# Edits to an antibody Fv against a Legionella putative anti-sigma-B factor antagonist

The target is the putative anti-sigma-B factor antagonist (anti-anti-sigma-B factor) of Legionella.

Target sequence: MKINAFKPSSEMTFSTVQVDRERLVKYVRETTGDVIKLDLSEVTHCDSAGLALLIEAKRLSTQRSKVCQVEDMPKAVHALAEFCGVDGILNKNEINPM

Starting Fv, numbered sequentially along each chain: VH: EVKLVESGEGLVKPGGSLKLSCAASGFTINRNLMSWVRQTPEKRLDWVAYIEPAGGYTYYADTVKGRFTISRDNARNTLYLQMSSLKSEDTAMYYCTRVEEPPEGPFMGVWGTGTTVTVSS VL: DIVMTQSQKFMSTSVGDRVSVTCKASQNIDSYLAWYQQKSGQSPKVVIYSASNRASGVPDRFTGSGSGTDFTLTISNVQSEDLAEYFCHQTDDGKTTFGGGTKLEIK

Here is the predicted structure of the unmutated complex.
């Protein structure tokens, strides 16, 4: 039995974001349910480029009328989201479409 | 040598506009969160705005939101601050900064030389 | 907004002394605190980030400590080139804020 959640690279940074974005687009396209799950449990470092990937995941999900849920966000990622002023976007399930 | 050099200083009247530029050298800004910080004549440091590496998201201090626009041109290695509806309280030395983002938390690791904006009637 | 308070505006010291600059946050900011040094006529320069990490090139006589709401920058064996104003800076919140500064004078 397969649990279908997207796990980004453990370092969500400028150096990894392009490869992770390609993986994310594929996951969103191939997911048939109404929920896109982002599992951040293995993330050890995030910068603002990595944070932008999470925001893009929210946008891509909304474009497909799906709810994007961020799970197991590390404290450091949450702190960076607050520092960058995007914590509201990452912490809310948005009503589609925008 | 990593450097940030601001330009566009000016004396403007209240309600006026001014655009600041920040030229980066010794590194490419496309990887970095960039910011503007200003220092008032009283030496108080006030953060102004952030812009993420790709330019997709920006964040502003309440005192400038709706009046200032931060932007970047990564191909030209340059950060901008478009200021409009200027007020006397906007009088300050304006610095651009490169924000470092180590796992331990962010900080402003590189500061420019500063450019002066004076708003007076 | 998170208010950062540096209660002493001015401090006088002598070369070789040990001084401590304090900074208090109005709410818990964990260790998301940096210290900047600004010499007269110059831009600020980071000396400490994440409460206790020295920035590259900063002498080991500069030490940062604290977490939560109470933070200290300690300068041991003060040198004449340490004459500057010192600002704390919280990076916990996106509306990031600075302390009012503490001017260190050396006699």
């Amino acid at each position: 039995m397969k649990i279908n959640a997207f796990k980004p690279s453990s370092e969500m940074t400028f150096s990894t974001v392009q490869v992770d974005r390609e993986r994310l687009v594929k996951y969103v396209r191939e997911t048939t349910g109404d929920v896109i799950k982002l599992d951040l449990s293995e993330v050890t470092h995030c910068d603002s480029a990595g944070l932008a990937l999470l925001i893009e995941a929210k946008r891509l999900s909304t474009q497909r009328s799906k709810v994007c849920q961020v799970e197991d966000m590390p404290k450091a990622v949450h702190a960076l989201a607050e520092f960058c002023g995007v914590d509201g976007i990452l912490n809310k399930n948005e009503i589609n479409p925008m | 040598e990593v450097k940030l050099v601001e330009s566009g200083e000016g004396l403007v009247k209240p309600g006026g506009s001014l655009k600041l530029s920040c030229a980066a050298s010794g590194f490419t800004i496309n990887r970095n969160l960039m910011s503007w910080v200003r220092q008032t004549p009283e030496k108080r440091l006030d953060w102004v705005a952030y812009i993420e590496p790709a330019g997709g998201y920006t964040y502003y201090a309440d005192t400038v939101k709706g009046r200032f626009t931060i932007s970047r041109d990564n191909a030209r290695n340059t950060l901008y601050l478009q200021m409009s509806s200027l007020k006397s309280e906007d009088t300050a030395m304006y610095y651009c900064t490169r924000v470092e983002e180590p796992p331990e938390g962010p900080f402003m690791g590189v500061w420019g030389t500063g450019t002066t904006v004076t708003v007076s009637s | 907004d998170i208010v950062m308070t540096q209660s002493q505006k001015f401090m006088s010291t002598s070369v070789g002394d040990r001084v401590s600059v304090t900074c208090k946050a109005s709410q818990n900011i964990d260790s998301y605190l940096a210290w900047y040094q600004q010499k007269s006529g110059q831009s600020p320069k980071v000396v400490i980030y994440s409460a206790s990490n020295r920035a590259s090139g900063v002498p080991d006589r500069f030490t940062g400590s604290g977490s939560g709401t109470d933070f200290t920058l300690t300068i041991s064996n003060v040198q004449s080139e340490d004459l500057a104003e010192y600002f704390c800076h919280q990076t916990d919140d996106g509306k990031t804020t600075f302390g009012g500064g503490t001017k260190l004078e050396i006699k």

All structures and binding outcomes here are computed, not measured.

## 1. Heavy-chain Pro53Val/Pro106Ser

In the starting design, which is the first reference, heavy-chain Pro53 (CDR-H2) touches target Ser48 and Pro106 (CDR-H3) touches target Phe83. The predicted verdict on Pro53Val/Pro106Ser is a greatly impaired binder. The mutant cannot be placed reliably on the target. Losing proline's rigidity may loosen either loop, but the two effects cannot be separated.

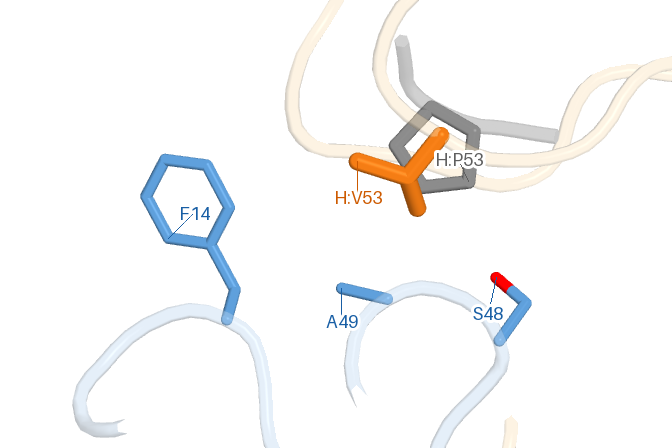
Heavy-chain Pro53Val, overlaid on the reference pose near target Phe14, Ser48 and Ala49, with the old side chain gray, the new one orange and target residues blue. Here and below, any dashes link polar atoms that lie close in one sampled model; the text counts only contacts that most of the models share.

## 2. Light-chain Thr96Lys

Light-chain Thr96, in CDR-L3, grazes target Phe83. With Thr96Lys, computed binding decreases sharply. No dependable pose emerges, possibly because a long, charged side chain is hard to accommodate beside the phenyl ring.

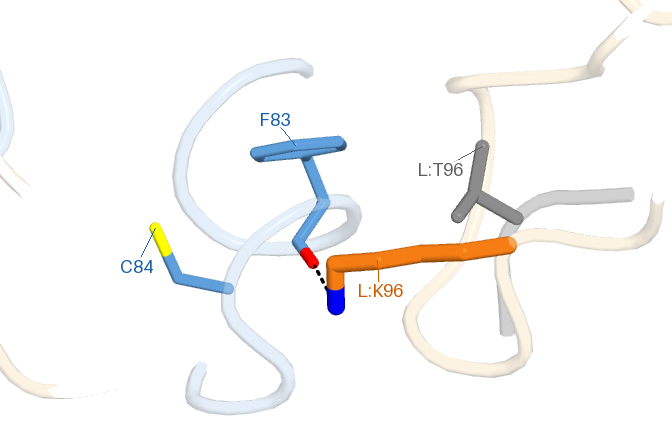
Light-chain Thr96Lys with target Phe83 and Cys84.

## 3. Light-chain Gly94Phe

Light-chain Gly94, in CDR-L3, forms a backbone-to-backbone hydrogen bond with target Glu82. Calculations indicate that Gly94Phe strongly disfavors complex formation. The binding geometry becomes uncertain. Such close backbone approach probably leaves no room for a ring, or needs a conformation that glycine adopts more easily.

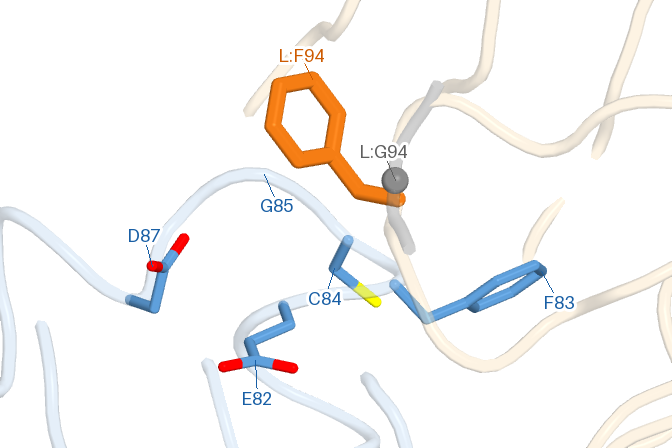
Light-chain Gly94Phe, overlaid on the reference pose near target Glu82, Phe83 and Cys84.

## 4. Light-chain Tyr32Leu

Light-chain Tyr32, in CDR-L1, rests against target Ala79. Once Tyr32Leu is made, the Fv is expected to grip the target about as tightly as the reference does. Leucine makes no persistent contact, while heavy-chain Tyr57 picks up target Leu51. The tyrosine contact seems dispensable, but the edit is not kept.

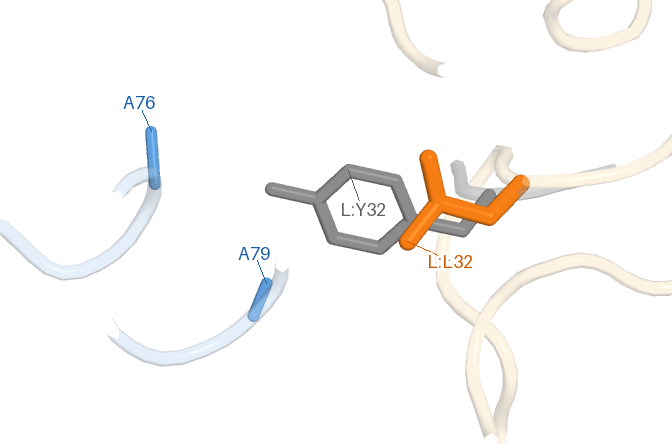
Light-chain Tyr32Leu with target Ala76 and Ala79.

## 5. Heavy-chain Leu33Phe

Heavy-chain Leu33, in CDR-H1, contacts target Ser48 and Phe83. Leu33Phe is a large predicted loss for binding. The mutant has no well-defined pose. Both residues are hydrophobic, so the larger, stiffer ring is the likely difficulty.

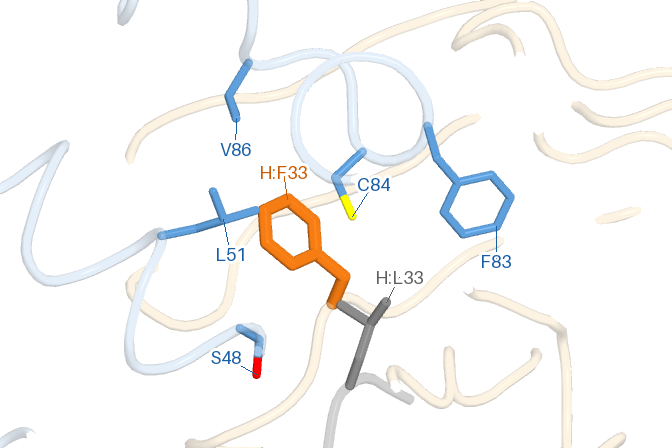
Heavy-chain Leu33Phe with target Ser48, Leu51, Phe83 and Cys84.

## 6. Light-chain Asp92Arg

Light-chain Asp92, in CDR-L3, holds its negative charge close to that of target Glu82. Asp92Arg greatly improves predicted binding and becomes the reference. Arginine forms a salt bridge with Glu82 and lies against target Ala79. Turning repulsion into attraction probably explains the gain, which comes even though heavy-chain Glu101 now sits near the like-charged target Asp47.

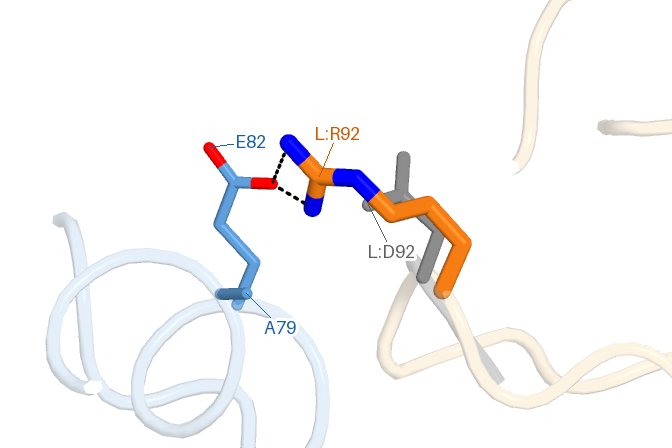
Light-chain Asp92Arg with target Ala79 and Glu82.

## 7. Light-chain Thr91Ser

Light-chain Thr91, in CDR-L3, touches target Phe83. The computed verdict on Thr91Ser is an equivalent binder. Serine maintains the contact, suggesting that threonine's methyl group contributes little. The reference keeps threonine.

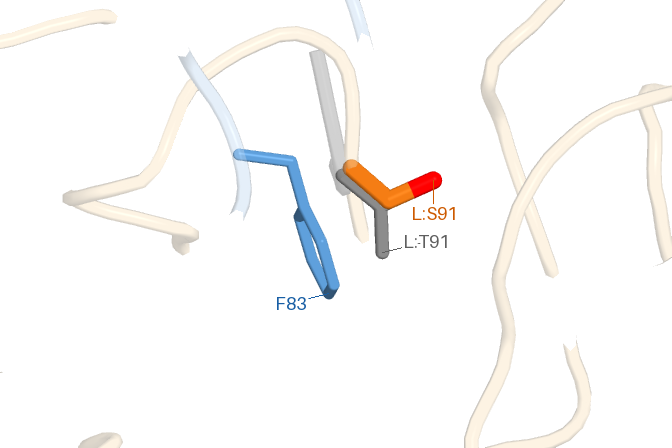
Light-chain Thr91Ser with target Phe83.

## 8. Light-chain Ser31Asn

Light-chain Ser31, in CDR-L1, has no lasting contact with the target. Predicted binding shows essentially no change with Ser31Asn, which is not retained. Asparagine also stays clear of the target, as expected outside the interface. Elsewhere, heavy-chain Pro53 loses a contact with target Ala49 at no evident cost.

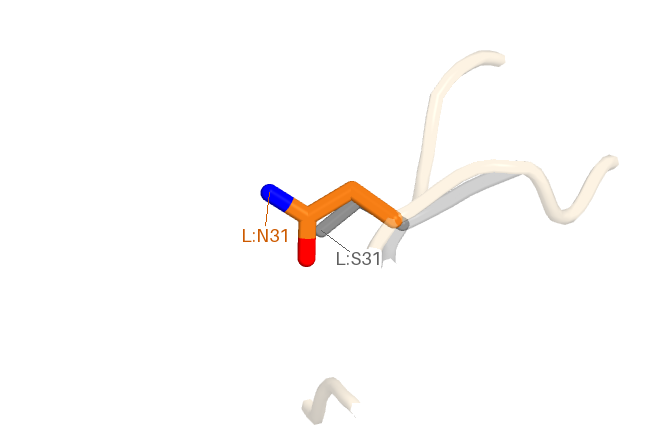
Light-chain Ser31Asn, with no target residue near enough to be drawn.

## 9. Light-chain Thr96Ala

Light-chain Thr96 lies at the edge of contact with target Phe83. Calculations indicate that Thr96Ala favors complex formation, and this mutant becomes the reference. Alanine brushes Phe83 just as lightly, so the contacts do not explain the gain. Together with the lysine result, it suggests that a small, nonpolar residue fits best here.

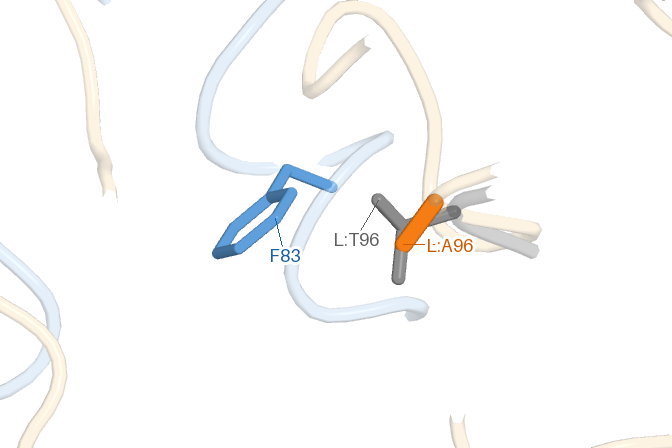
Light-chain Thr96Ala with target Phe83.

## 10. Heavy-chain Pro53Gln/light-chain Asp93Gly

Heavy-chain Pro53 contacts target Ser48 and Ala49, while light-chain Asp93, in CDR-L3, skims target Glu82 and Phe83. Once Pro53Gln/Asp93Gly is made, the Fv is expected to hold the target more tightly than the reference does. Both edits are carried forward.

Gln53 keeps proline's contacts, reaches target Phe14 and hydrogen-bonds to the Ala49 backbone. Heavy-chain Asn30 also gains Phe14, and heavy-chain Glu52 gains Ser48 and Ala49. Gly93 remains marginal, though the edit removes an acid near Glu82. Either the fuller heavy-chain contact or the lost charge could help, and neither edit is tested alone.

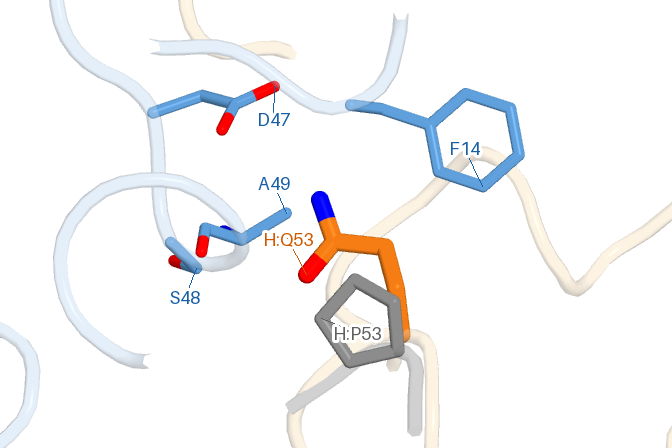
Heavy-chain Pro53Gln with target Phe14, Asp47, Ser48 and Ala49.

## 11. Heavy-chain Glu52Thr/Gln53Lys

In CDR-H2, heavy-chain Glu52 lies against target Ser48, Ala49 and Ala52. Its neighbor Gln53 touches target Phe14, Ser48 and Ala49, hydrogen-bonding to the Ala49 backbone. Glu52Thr/Gln53Lys is a large computed loss for binding.

Thr52 touches target Ser48 and Cys84 but neither alanine. Lys53 gains a salt bridge to target Asp47 and a hydrogen bond from its backbone to Ser48, but lacks the bond to Ala49. Heavy-chain Tyr57 loses its hydrogen bond to the Ser48 backbone, and heavy-chain Leu33 shifts from Ser48 to Phe83. This rearrangement apparently outweighs the new salt bridge, although neither edit can be singled out.

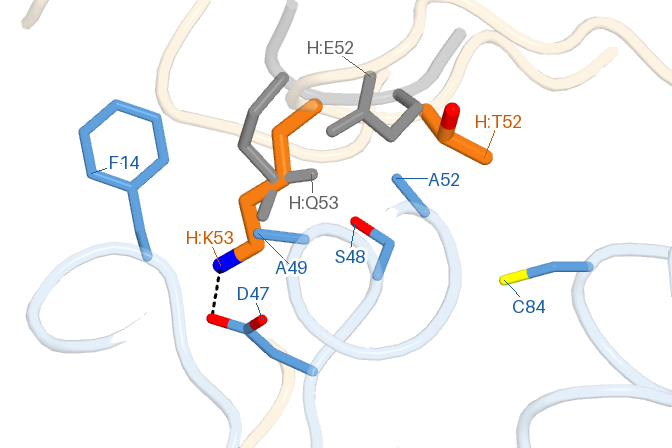
Heavy-chain Glu52Thr/Gln53Lys with target Phe14, Asp47, Ser48, Ala49, Ala52 and Cys84.

## 12. Heavy-chain Glu101Asp

Heavy-chain Glu101, in CDR-H3, hydrogen-bonds to both the side chain and backbone of target Ser48, and through its own backbone to target His45. It also lies against the like-charged target Asp47. Glu101Asp severely weakens predicted binding. No trustworthy pose is found. Aspartate keeps the charge but is one methylene shorter, probably too short to reach Ser48 in the same way.

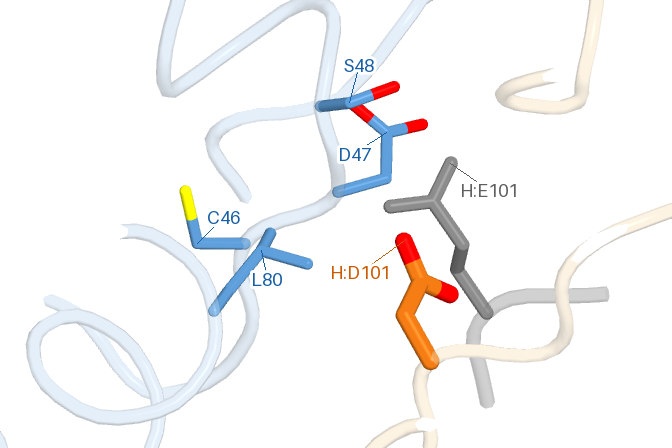
Heavy-chain Glu101Asp with target Cys46, Asp47, Ser48 and Leu80.

## 13. Heavy-chain Glu101His

Heavy-chain Glu101 pairs its hydrogen bonds to target Ser48 and His45 with an unfavorable charge beside target Asp47. The predicted verdict on Glu101His is a greatly impaired binder. Histidine removes the repulsion, keeps the backbone bond to His45 and still touches Asp47 and Ser48. However, its hydrogen bonds to Ser48 are gone, and a new one from heavy-chain Gln53 does not compensate. Glutamate's reach and bonding geometry appear to be worth more than the repulsion costs.

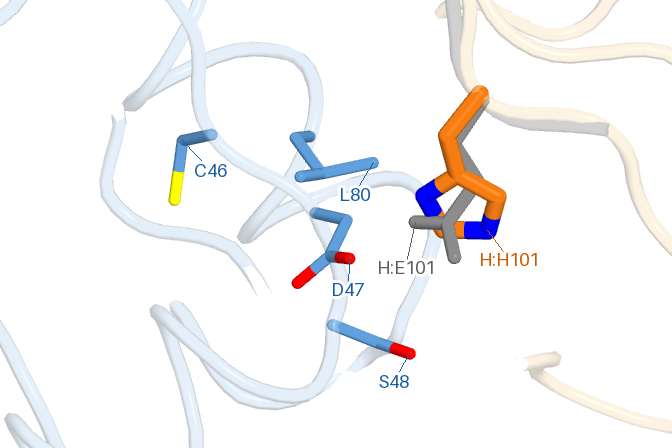
Heavy-chain Glu101His with target Cys46, Asp47, Ser48 and Leu80.

## 14. Heavy-chain Pro102Gln

Heavy-chain Pro102, in CDR-H3, makes only glancing contact with target His45. Computed binding decreases with Pro102Gln. Glutamine finds no stable partner, and the neighboring Glu101 loses its backbone hydrogen bond to His45. Proline probably serves by holding the loop in shape for that bond.

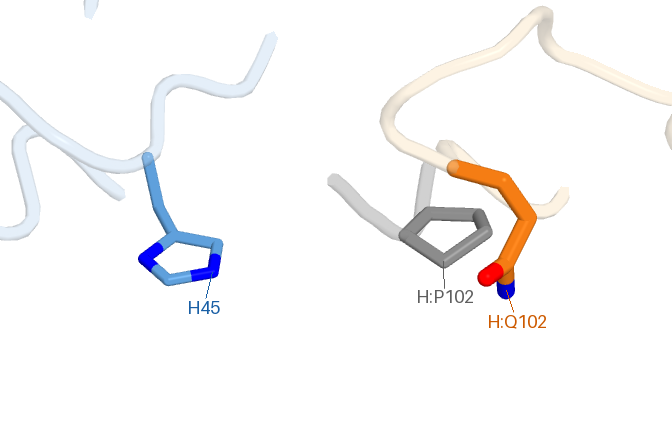
Heavy-chain Pro102Gln with target His45.

## 15. Heavy-chain Gln53Trp

Heavy-chain Gln53 contacts target Phe14, Ser48 and Ala49 and hydrogen-bonds to the Ala49 backbone. Calculations indicate that Gln53Trp strongly disfavors complex formation. Tryptophan still touches Phe14 and Ala49, but loses Ser48 and the hydrogen bond. Heavy-chain Asn30 separates from Phe14, and heavy-chain Glu52 from Ser48 and Ala49. The bulky indole may keep its neighbors from seating against the target.

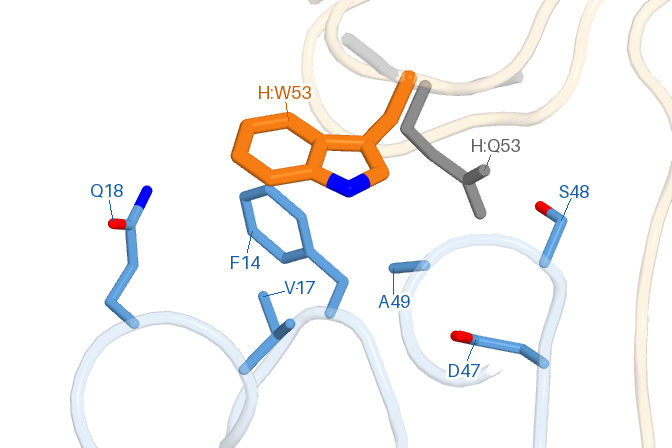
Heavy-chain Gln53Trp with target Phe14, Asp47, Ser48 and Ala49.

## 16. Light-chain Gly93Arg

Light-chain Gly93 is only just in contact with target Glu82 and Phe83. Once Gly93Arg is made, the expected grip on the target is about that of the reference, so glycine stays. Arginine does form a salt bridge with Glu82. Since light-chain Arg92 already pairs with that acid in the reference, another positive charge may have little to add.

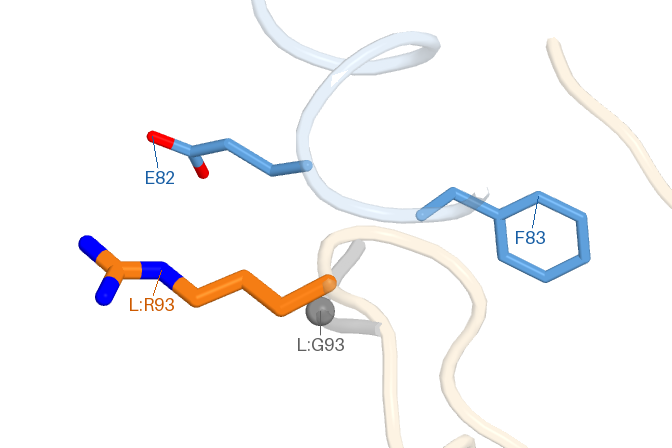
Light-chain Gly93Arg with target Glu82 and Phe83.

## 17. Heavy-chain Tyr57Gln

Heavy-chain Tyr57, in CDR-H2, covers a largely hydrophobic patch formed by target Ser48, Leu51, Ala52, Ile55, Cys84 and Val86, and hydrogen-bonds to the Ser48 backbone. Tyr57Gln is a large predicted loss for binding. Glutamine retains only Ala52 and Ile55. Heavy-chain Tyr59 trades target Gly85 for Val86, while heavy-chain Glu52 and Val99 lose target Ala49 and Phe83, respectively. A flexible amide seems unable to fill the space occupied by the ring.

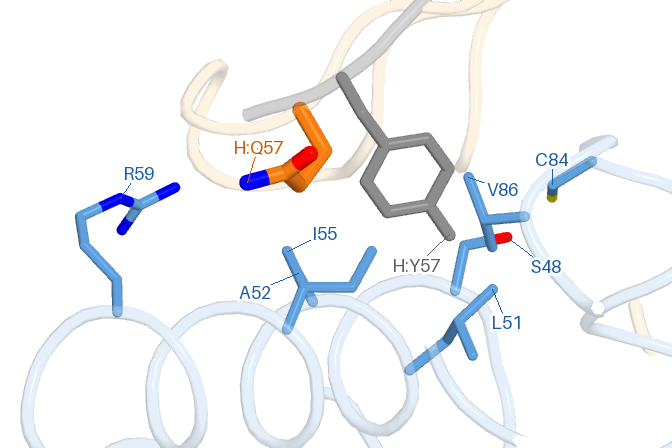
Heavy-chain Tyr57Gln with target Ser48, Leu51, Ala52, Ile55, Cys84 and Val86.

## 18. Heavy-chain Tyr57Arg

Heavy-chain Tyr57 combines a hydrogen bond to the target Ser48 backbone with broad contact around target Leu51, Ile55 and Val86. Tyr57Arg greatly weakens predicted binding. The Fv adopts a different pose, in which arginine touches target Ser10 and forms a salt bridge with target Glu42. The original hydrophobic patch probably suits a charged group poorly, consistent with the glutamine result.

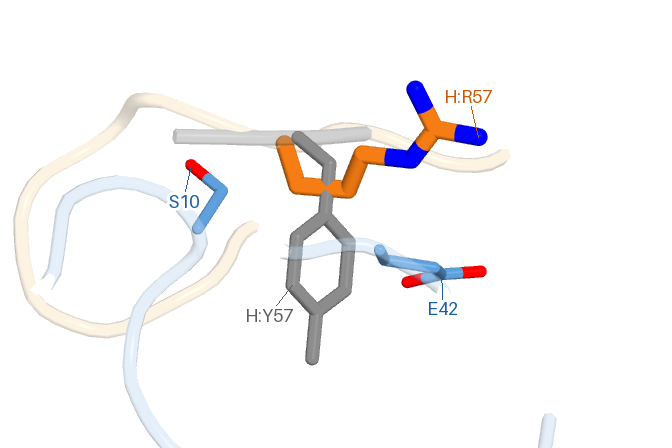
Heavy-chain Tyr57Arg with target Ser10 and Glu42, the reference Fv being overlaid on the mutant's pose.

## Final design and what the target favors

The best design is mutant 10, which carries heavy-chain Pro53Gln and light-chain Asp92Arg/Asp93Gly/Thr96Ala. It is predicted to bind far better than the starting Fv, and its interface is modelled with confidence.

Final sequence: VH: EVKLVESGEGLVKPGGSLKLSCAASGFTINRNLMSWVRQTPEKRLDWVAYIEQAGGYTYYADTVKGRFTISRDNARNTLYLQMSSLKSEDTAMYYCTRVEEPPEGPFMGVWGTGTTVTVSS VL: DIVMTQSQKFMSTSVGDRVSVTCKASQNIDSYLAWYQQKSGQSPKVVIYSASNRASGVPDRFTGSGSGTDFTLTISNVQSEDLAEYFCHQTRGGKATFGGGTKLEIK

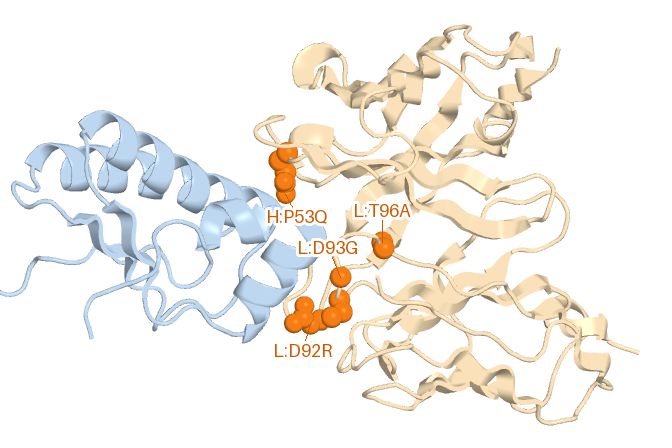
The whole final complex, with the target pale blue, the Fv pale orange and side chains that differ from the start as orange spheres.

Around target Ser48, the predictions favor precisely placed hydrogen bonds. Heavy-chain position 101 needs glutamate's length and carboxylate, supported by proline at 102. Heavy-chain Tyr57 supplies both a hydrogen bond and an aromatic face for the patch around target Leu51, Ile55 and Val86. Heavy-chain Glu52 and Gln53 fit together against target Ala49, with the slender glutamine also reaching Phe14, although its individual gain over proline is unresolved.

Around target Glu82 and Phe83, the predictions favor arginine at light-chain 92, glycine at 94 for close backbone approach, and a small nonpolar residue at 96. Light-chain positions 31, 32, 91 and 93 tolerate the single edits tried.

The predictions argue against an acid at light-chain 92, lysine at light-chain 96, glutamine or arginine at heavy-chain 57, and bulky rings at heavy-chain 33 and 53 or light-chain 94. A new salt bridge is not sufficient in itself: the one with a clear computed benefit replaces a repulsion, whereas the others accompany no change or a disrupted interface.